Mutating a nanobody against a MarR-type protein

The target was an HTH marR-type domain-containing protein from Chloroflexota.

Target sequence: MVAACVCLNLRKMSRTITQMYDDALKPSGLRSTQLPVLVTLVSNGPMTVSRMADDLVMDRTSLSRLLRPLVTRGLIRMTPGADRRTRELSITPRGRESVVAAIPMWDTIQNEVLARLGQRRWRDLSDSLSVAAAFGR

Starting nanobody, numbered sequentially rather than by an antibody scheme: EVQLVESGGGVVQPGGSLRLSCVASRITSSMLVMAWYRQTPGNQRDWLATILDDGTTKYADSVKGRFTVSRDNAKNTVYLQMNSLRPEDTALYYCRDLISNYWGQGTLVTVSS

Here is the predicted structure of the unmutated complex.
Amino acid sequence: MVAACVCLNLRKMSRTITQMYDDALKPSGLRSTQLPVLVTLVSNGPMTVSRMADDLVMDRTSLSRLLRPLVTRGLIRMTPGADRRTRELSITPRGRESVVAAIPMWDTIQNEVLARLGQRRWRDLSDSLSVAAAFGR
Amino acid sequence: EVQLVESGGGVVQPGGSLRLSCVASRITSSMLVMAWYRQTPGNQRDWLATILDDGTTKYADSVKGRFTVSRDNAKNTVYLQMNSLRPEDTALYYCRDLISNYWGQGTLVTVSS
């Protein structure tokens, strides 16, 4: 019964992988959940919190909690948007330095995880993840 | 589709210099996060340096002070200036667009006495 539960197995996998990436990223000062935020801002430029929440498939409350340490550390800047209810996010120079510092550490753990899975298993898993990610749309 | 083309590799004596180029032709990505890697036979590709669109850079300890990455956005080109080359720098050198995960074909650098 437990071995067949999709939700439990995805949570176990997520926690295991997250810990591995967090450990590898530790020298950069970033957690695995923070790096995607910074990379998104490098890729897209300034954007609203709403747009970021949609892109990361997060509710706004969870994203706000995630963003707070990044603002406090000066890695991102949050300013009022055009609408008073919106906030605009932008990456700072310090945030950009954190991204470049994290890249080789991310590559190292990415390569380790892919080597353990093997290319075939990763391809199958990636395809399944893409299908499942669409369920919430 | 060919997105990144490296050039400038060759044979050089220890202590010499080479300048590698990575040209993005028909790139749909922004070239926002570009990096250089190298690979010796039987090993994983090693990260060397990263450059962001605003010129922010970071280098691996093994090449810091000897290698300089730069960019010319008007030419869609990233450069790797390699100075004080050593035999252990002999490798196939790749550029990579980290956002789109495109790699070039690689250019060979041989440092031999």
């Amino acid at each position: 019964m437990v071995a067949a539960c999709v939700c439990l197995n995805l949570r176990k996998m997520s926690r295991t992988i997250t810990q591995m990436y967090d450990d590898a990223l530790k020298p950069s000062g970033l957690r695995s959940t923070q790096l995607p935020v910074l990379v998104t801002l490098v890729s897209n430029g300034p954007m609203t919190v709403s747009r970021m929440a949609d892109d990361l498939v997060m509710d706004r409350t969870s994203l706000s909690r995630l963003l707070r340490p990044l603002v406090t550390r000066g890695l991102i800047r949050m300013t009022p948007g055009a609408d008073r209810r919106t906030r605009e996010l932008s990456i700072t120079p310090r945030g950009r330095e954190s991204v470049v510092a994290a890249i080789p550490m991310w590559d190292t753990i990415q390569n380790e995880v892919l080597a353990r899975l093997g290319q075939r298993r990763w391809r199958d898993l990636s395809d399944s993840l893409s299908v499942a990610a669409a369920f919430g749309r | 589709e060919v997105q990144l083309v490296e050039s400038g590799g060759g044979v050089v004596q220890p202590g010499g210099s080479l300048r590698l180029s990575c040209v993005a032709s028909r790139i749909t990505s922004s070239m926002l996060v570009m990096a250089w890697y190298r690979q010796t036979p039987g090993n994983q590709r090693d990260w060397l340096a990263t450059i962001l669109d605003d010129g922010t850079t970071k280098y691996a300890d093994s090449v810091k002070g000897r290698f300089t990455v730069s960019r010319d956005n008007a030419k869609n080109t990233v450069y790797l200036q390699m100075n004080s080359l050593r035999p252990e720098d002999t490798a196939l050198y790749y550029c990579r667009d980290l956002i789109s995960n495109y790699w070039g074909q690689g250019t060979l650098v041989t440092v031999s006495s």

All structures and changes in binding described here were predicted by computation, and none was measured.

When Ser100Asn was introduced into the starting nanobody, predicted binding improved. This CDR3 position made no lasting contact with the target as either serine or asparagine. Elsewhere, binder Thr56 gained a contact with target Arg96, while binder Leu32 lost one with target Val42. These shifts did not clearly explain the gain. The candidate became the parent sequence, the design on which further mutations were built and judged.

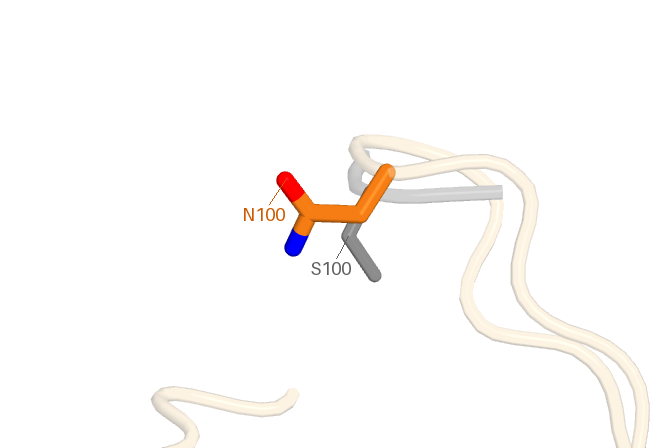
Ser100Asn, with the old side chain in gray and the new one in orange; target residues, otherwise blue, are too distant to appear. In every panel, a dashed line is a polar contact in that particular model; the text goes by what most predictions agree on, which may be fewer bonds.

The next change to the binder was Lys58Met, in CDR2, and the outcome was a large decline in predicted binding. Methionine lay against target Val100 and Ala101, just as lysine had, so the contacts alone did not account for the loss. One possibility is that the position is partly exposed to water and needs a polar tip, which methionine lacks. Lys58 was retained.

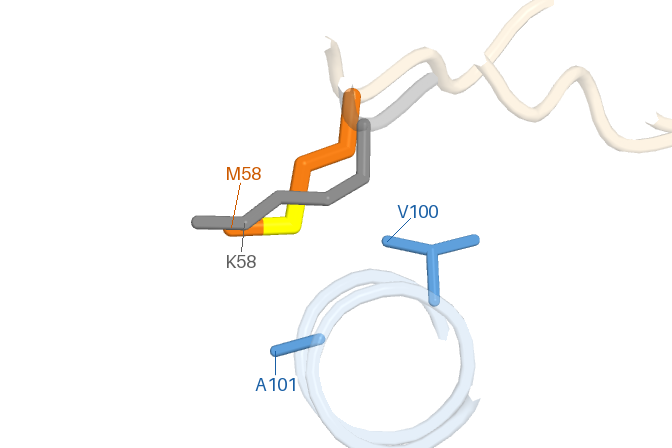
Lys58Met beside target Val100 and Ala101.

When Lys58Arg was introduced instead, the modelled complex was about as tight as that of the parent sequence. Arginine kept the contacts with target Val100 and Ala101. Like lysine, it has a hydrocarbon stem and a charged end, which probably made the two interchangeable here. The mutation was not carried forward.

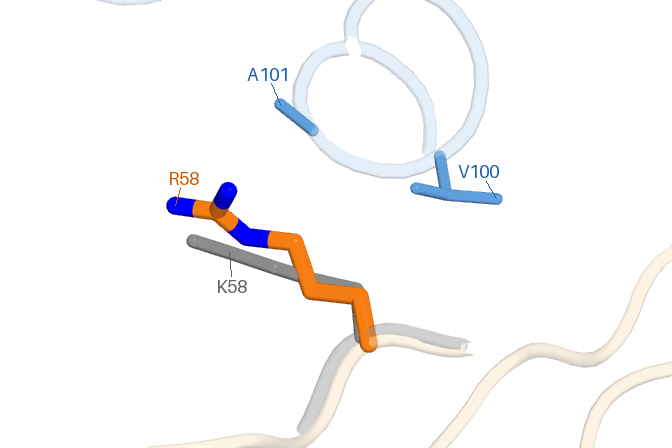
Lys58Arg beside target Val100 and Ala101.

In silico, Thr50Leu sharply lowered the expected affinity and was discarded. The CDR2 threonine had only grazed target Val100 and Ile103, and with leucine the binder could not be placed reliably. A larger hydrophobic residue might seem suited to such neighbours, but there may have been too little room for it.

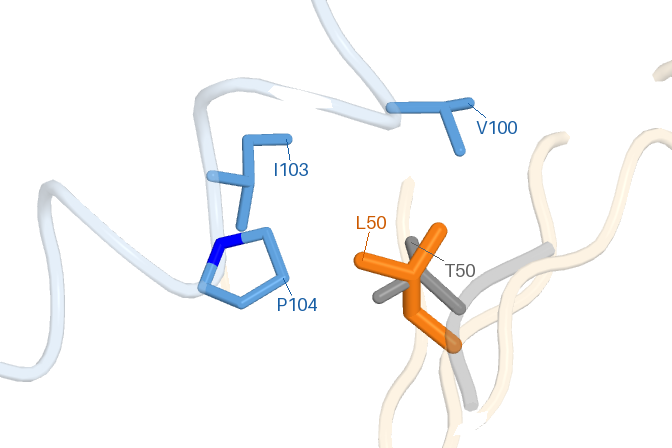
Thr50Leu with target Val100, Ile103 and Pro104.

With Thr56Tyr, also in CDR2, predicted binding weakened. Threonine had rested against target Arg96, Glu97 and Val100, whereas tyrosine reached only Glu97 and Val100. Binder Asp54 also lost its close packing with target Arg96, and a hydrogen bond gained between binder Gln44 and target Asn111 did not compensate. The bulky ring probably disturbed the fit of the loop around the arginine. The parent sequence kept Thr56.

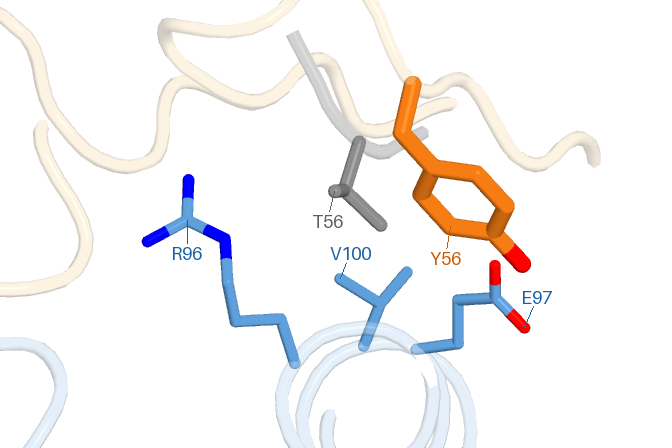
Thr56Tyr with target Arg96, Glu97 and Val100.

When Asp54Glu was introduced into the parent sequence, computed binding fell, so the mutation was dropped. Both acids at this CDR2 position touched target Arg96 and formed a salt bridge with it, a close pairing of opposite charges. No lost contact explained the decline. Glutamate is longer by a methylene group, and it may have made the same bridge with poorer geometry or a greater sacrifice of flexibility.

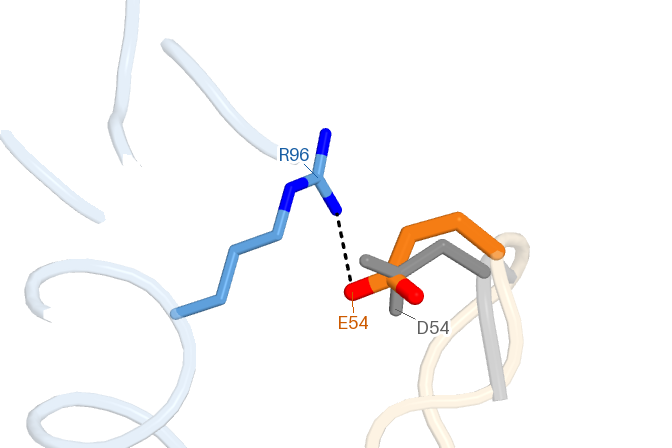
Asp54Glu next to target Arg96.

Another candidate carried Thr56Gly, and the outcome was a steep drop in predicted binding. No dependable bound arrangement emerged. Glycine removed the side chain at a position that had met target Arg96, Glu97 and Val100, and it may also have loosened the loop. Taken with the tyrosine result, this suggested a need for a compact side chain, and threonine stayed.

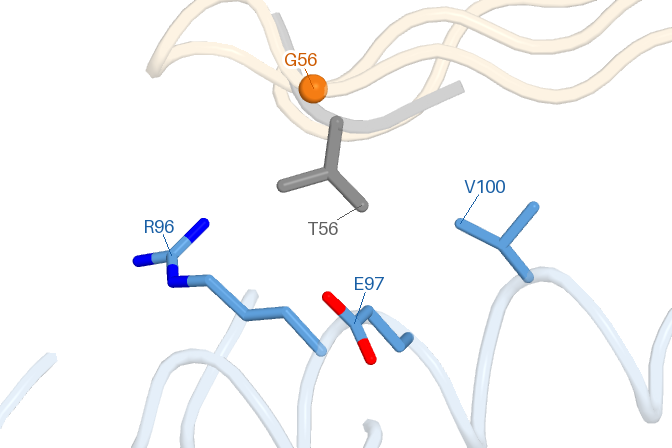
Thr56Gly with target Arg96, Glu97 and Val100.

When Asp53Gly was introduced, the modelled complex was much weaker. This CDR2 aspartate had formed its own salt bridge with target Arg96, while glycine made no persistent contact. Packing was also lost between binder Tyr37 and target Asp107, and between binder Thr56 and target Glu97. The aspartate therefore seemed to help seat the wider interface as well as supply charge, and it was kept.

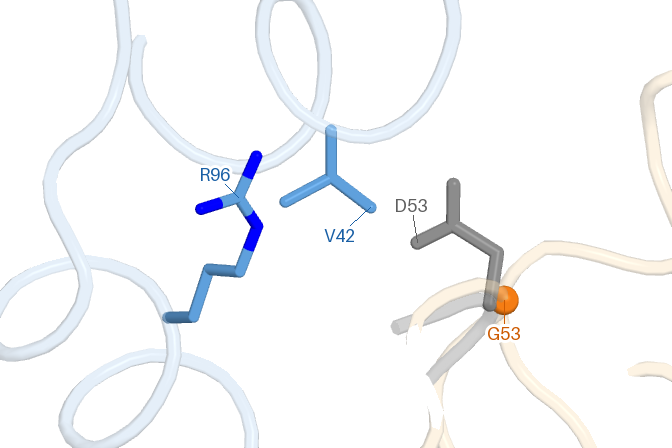
Asp53Gly with target Val42 and Arg96.

In silico, Leu52Phe greatly reduced the expected affinity and was set aside. Leucine, in CDR2, had nestled against target Arg96 and Val100, but the phenylalanine candidate had no well-defined position on the target. Both residues are hydrophobic, so shape was the likelier problem: a broad, rigid ring may not fit where a branched aliphatic chain does.

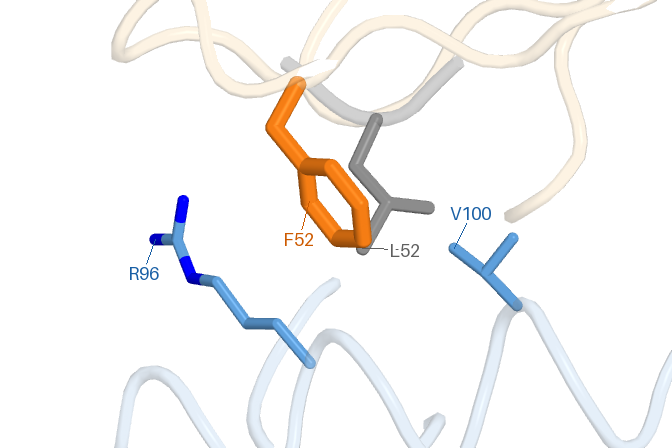
Leu52Phe beside target Arg96 and Val100.

With Thr56Trp, predicted binding weakened severely. The model gave no trustworthy arrangement to compare with threonine's contacts at target Arg96, Glu97 and Val100. Tryptophan fared worse than the smaller tyrosine, as crowding would imply, while glycine had shown that simply making room did not help. The parent sequence was unchanged.

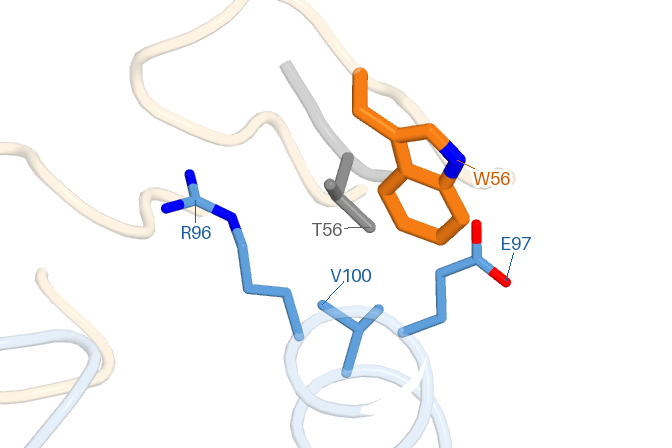
Thr56Trp with target Arg96, Glu97 and Val100.

When Asp54Arg was introduced into the parent sequence, computed binding was greatly weakened. The new arginine still lay against target Arg96, but the salt bridge had given way to positive charges close together. Repulsion was the likely cost, a reminder that residues can touch without attracting each other. The candidate was rejected.

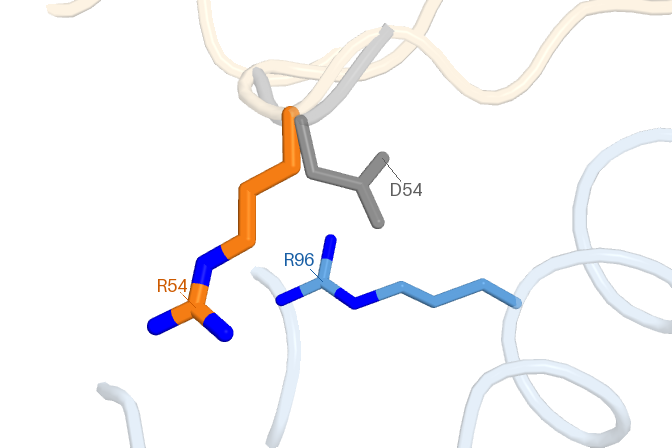
Asp54Arg next to target Arg96.

The binder was then changed in CDR3 by Leu98Ser, with essentially no change in predicted binding. Leucine's hydrophobic contact with target Ile103 was replaced by a hydrogen bond from serine to target Asp107. Meanwhile, binder Val33 came into contact with target Ile103, and the binder's own Arg96 settled against target Asp107. The gains and the loss apparently balanced, and the parent sequence kept leucine.

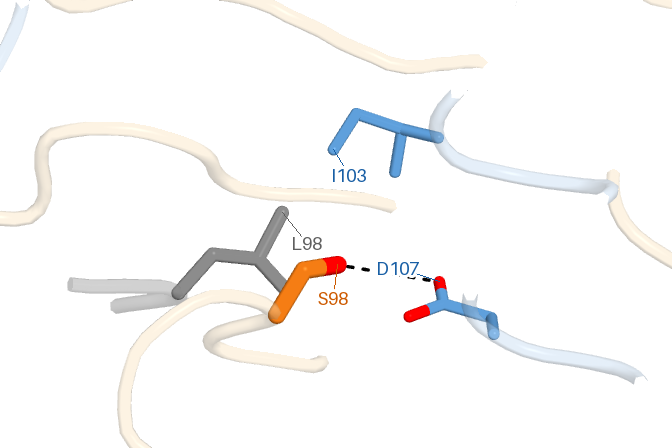
Leu98Ser with target Ile103 and Asp107.

When Asp54Ile was introduced, the predicted complex was far weaker, and its geometry was uncertain. Isoleucine cannot reproduce aspartate's salt bridge with target Arg96, and its hydrocarbon bulk seemed to offer no substitute. It was not adopted.

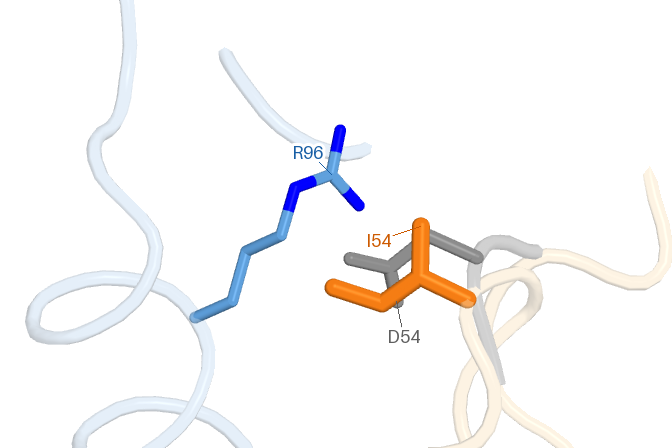
Asp54Ile next to target Arg96.

In silico, Asp54Thr also cut the expected affinity heavily, again leaving the binder's placement unresolved. Threonine is polar and close to aspartate in size, but uncharged. This suggested that polarity alone was not enough opposite target Arg96, and Asp54 remained.

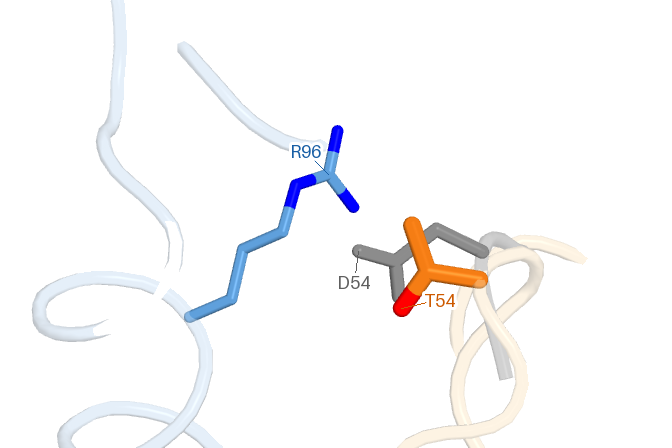
Asp54Thr next to target Arg96.

With Lys58Asn, predicted binding improved. Asparagine gave up lysine's contact with target Ala101 but stayed against target Val100 and added a hydrogen bond to that residue's backbone. Its short amide side chain plausibly put a polar group at a suitable distance from the helix. Read alongside methionine and arginine, it suggested that the position favored polarity without requiring positive charge. This candidate, carrying Lys58Asn/Ser100Asn, became the parent sequence.

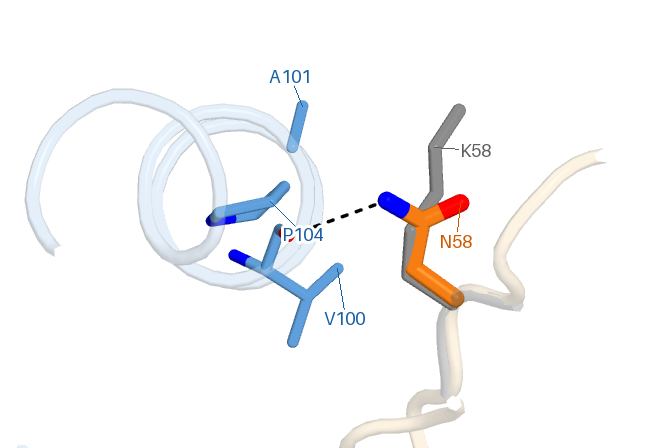
Lys58Asn with target Val100, Ala101 and Pro104.

When Val33Leu was introduced into that parent sequence, modelled binding improved. Valine, in CDR1, had only brushed target Val42 and Ile103, and leucine made similarly light contact with target Val39, Val99 and Ile103. Binder Thr50 also settled against target Val100. The longer side chain may have filled this hydrophobic patch better, although such faint contacts made the explanation tentative. The mutation joined the parent sequence.

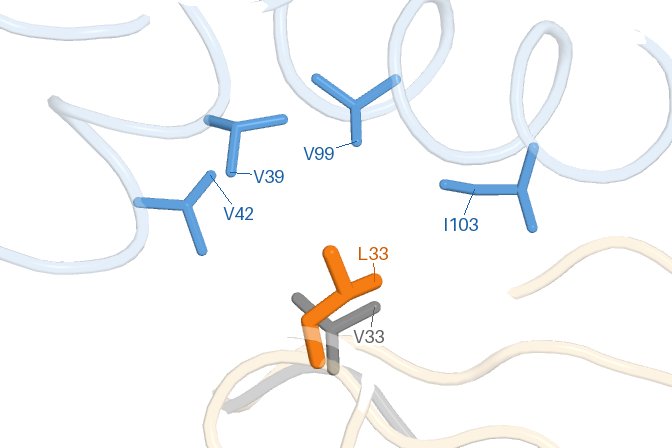
Val33Leu among target Val39, Val42, Val99 and Ile103.

A further change was Asp54Trp, and the outcome was a large decline in predicted binding. Tryptophan found no stable partner on the target, so both the packing and the salt bridge of this position with target Arg96 disappeared. Binder Leu32 and Leu52 gained contact with target Val42, but that evidently did not repay the loss. The mutation was discarded.

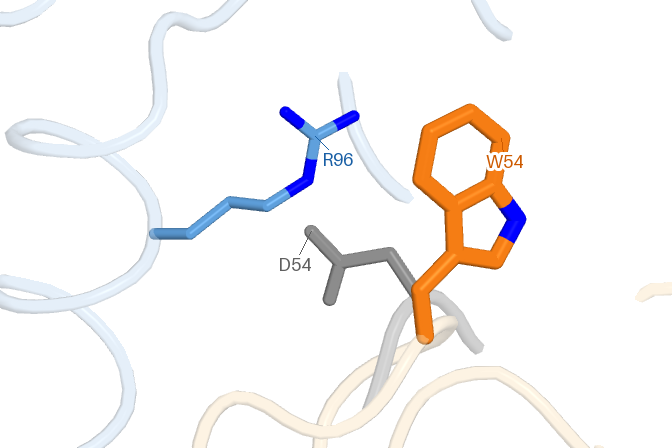
Asp54Trp next to target Arg96.

The best design overall carried Val33Leu/Lys58Asn/Ser100Asn. It was predicted to bind far better than the starting nanobody, and its interface was modelled with confidence.

Final sequence: EVQLVESGGGVVQPGGSLRLSCVASRITSSMLLMAWYRQTPGNQRDWLATILDDGTTNYADSVKGRFTVSRDNAKNTVYLQMNSLRPEDTALYYCRDLINNYWGQGTLVTVSS

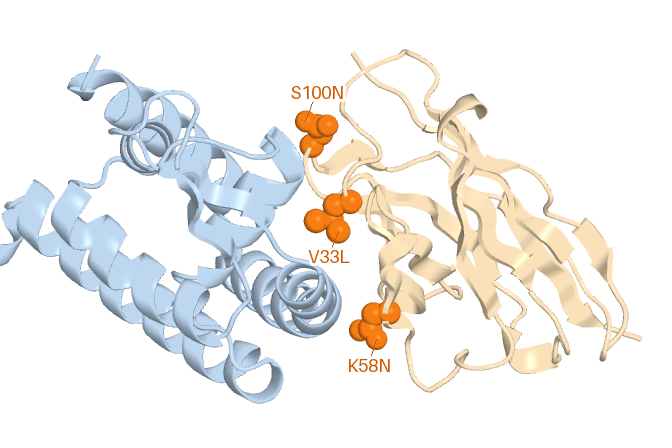
The whole final complex, with the target in pale blue, the binder in pale orange and the side chains that differ from the start as orange spheres.

Taken together, the predictions favored a binder whose CDR2 fitted closely around the helical surface at target Arg96 and Val100. Binder Asp53 and Asp54 both paired with that arginine, and at position 54 even glutamate fell short, so length appeared to matter along with charge. Binder Leu52 supplied aliphatic packing, compact threonines suited positions 50 and 56, and position 58 did best with an asparagine that could hydrogen-bond to the target backbone.

Outside CDR2, the predictions favored leucine at binder position 33, facing hydrophobic target residues, and asparagine at binder position 100, for reasons the contacts left unclear. Binder position 98 accepted either leucine against target Ile103 or serine bonded to target Asp107. The rest of the interface was not probed by mutation: binder Tyr37 and Arg96 held target Asp107 by a hydrogen bond and a salt bridge, binder Trp47 met target Pro104, and binder Leu32 and Ile99 touched target Ser43. The binder changes that the predictions disfavored were replacing either interface aspartate, adding bulk at positions 50, 52 or 56, trimming position 56 to glycine, and placing nonpolar methionine at position 58.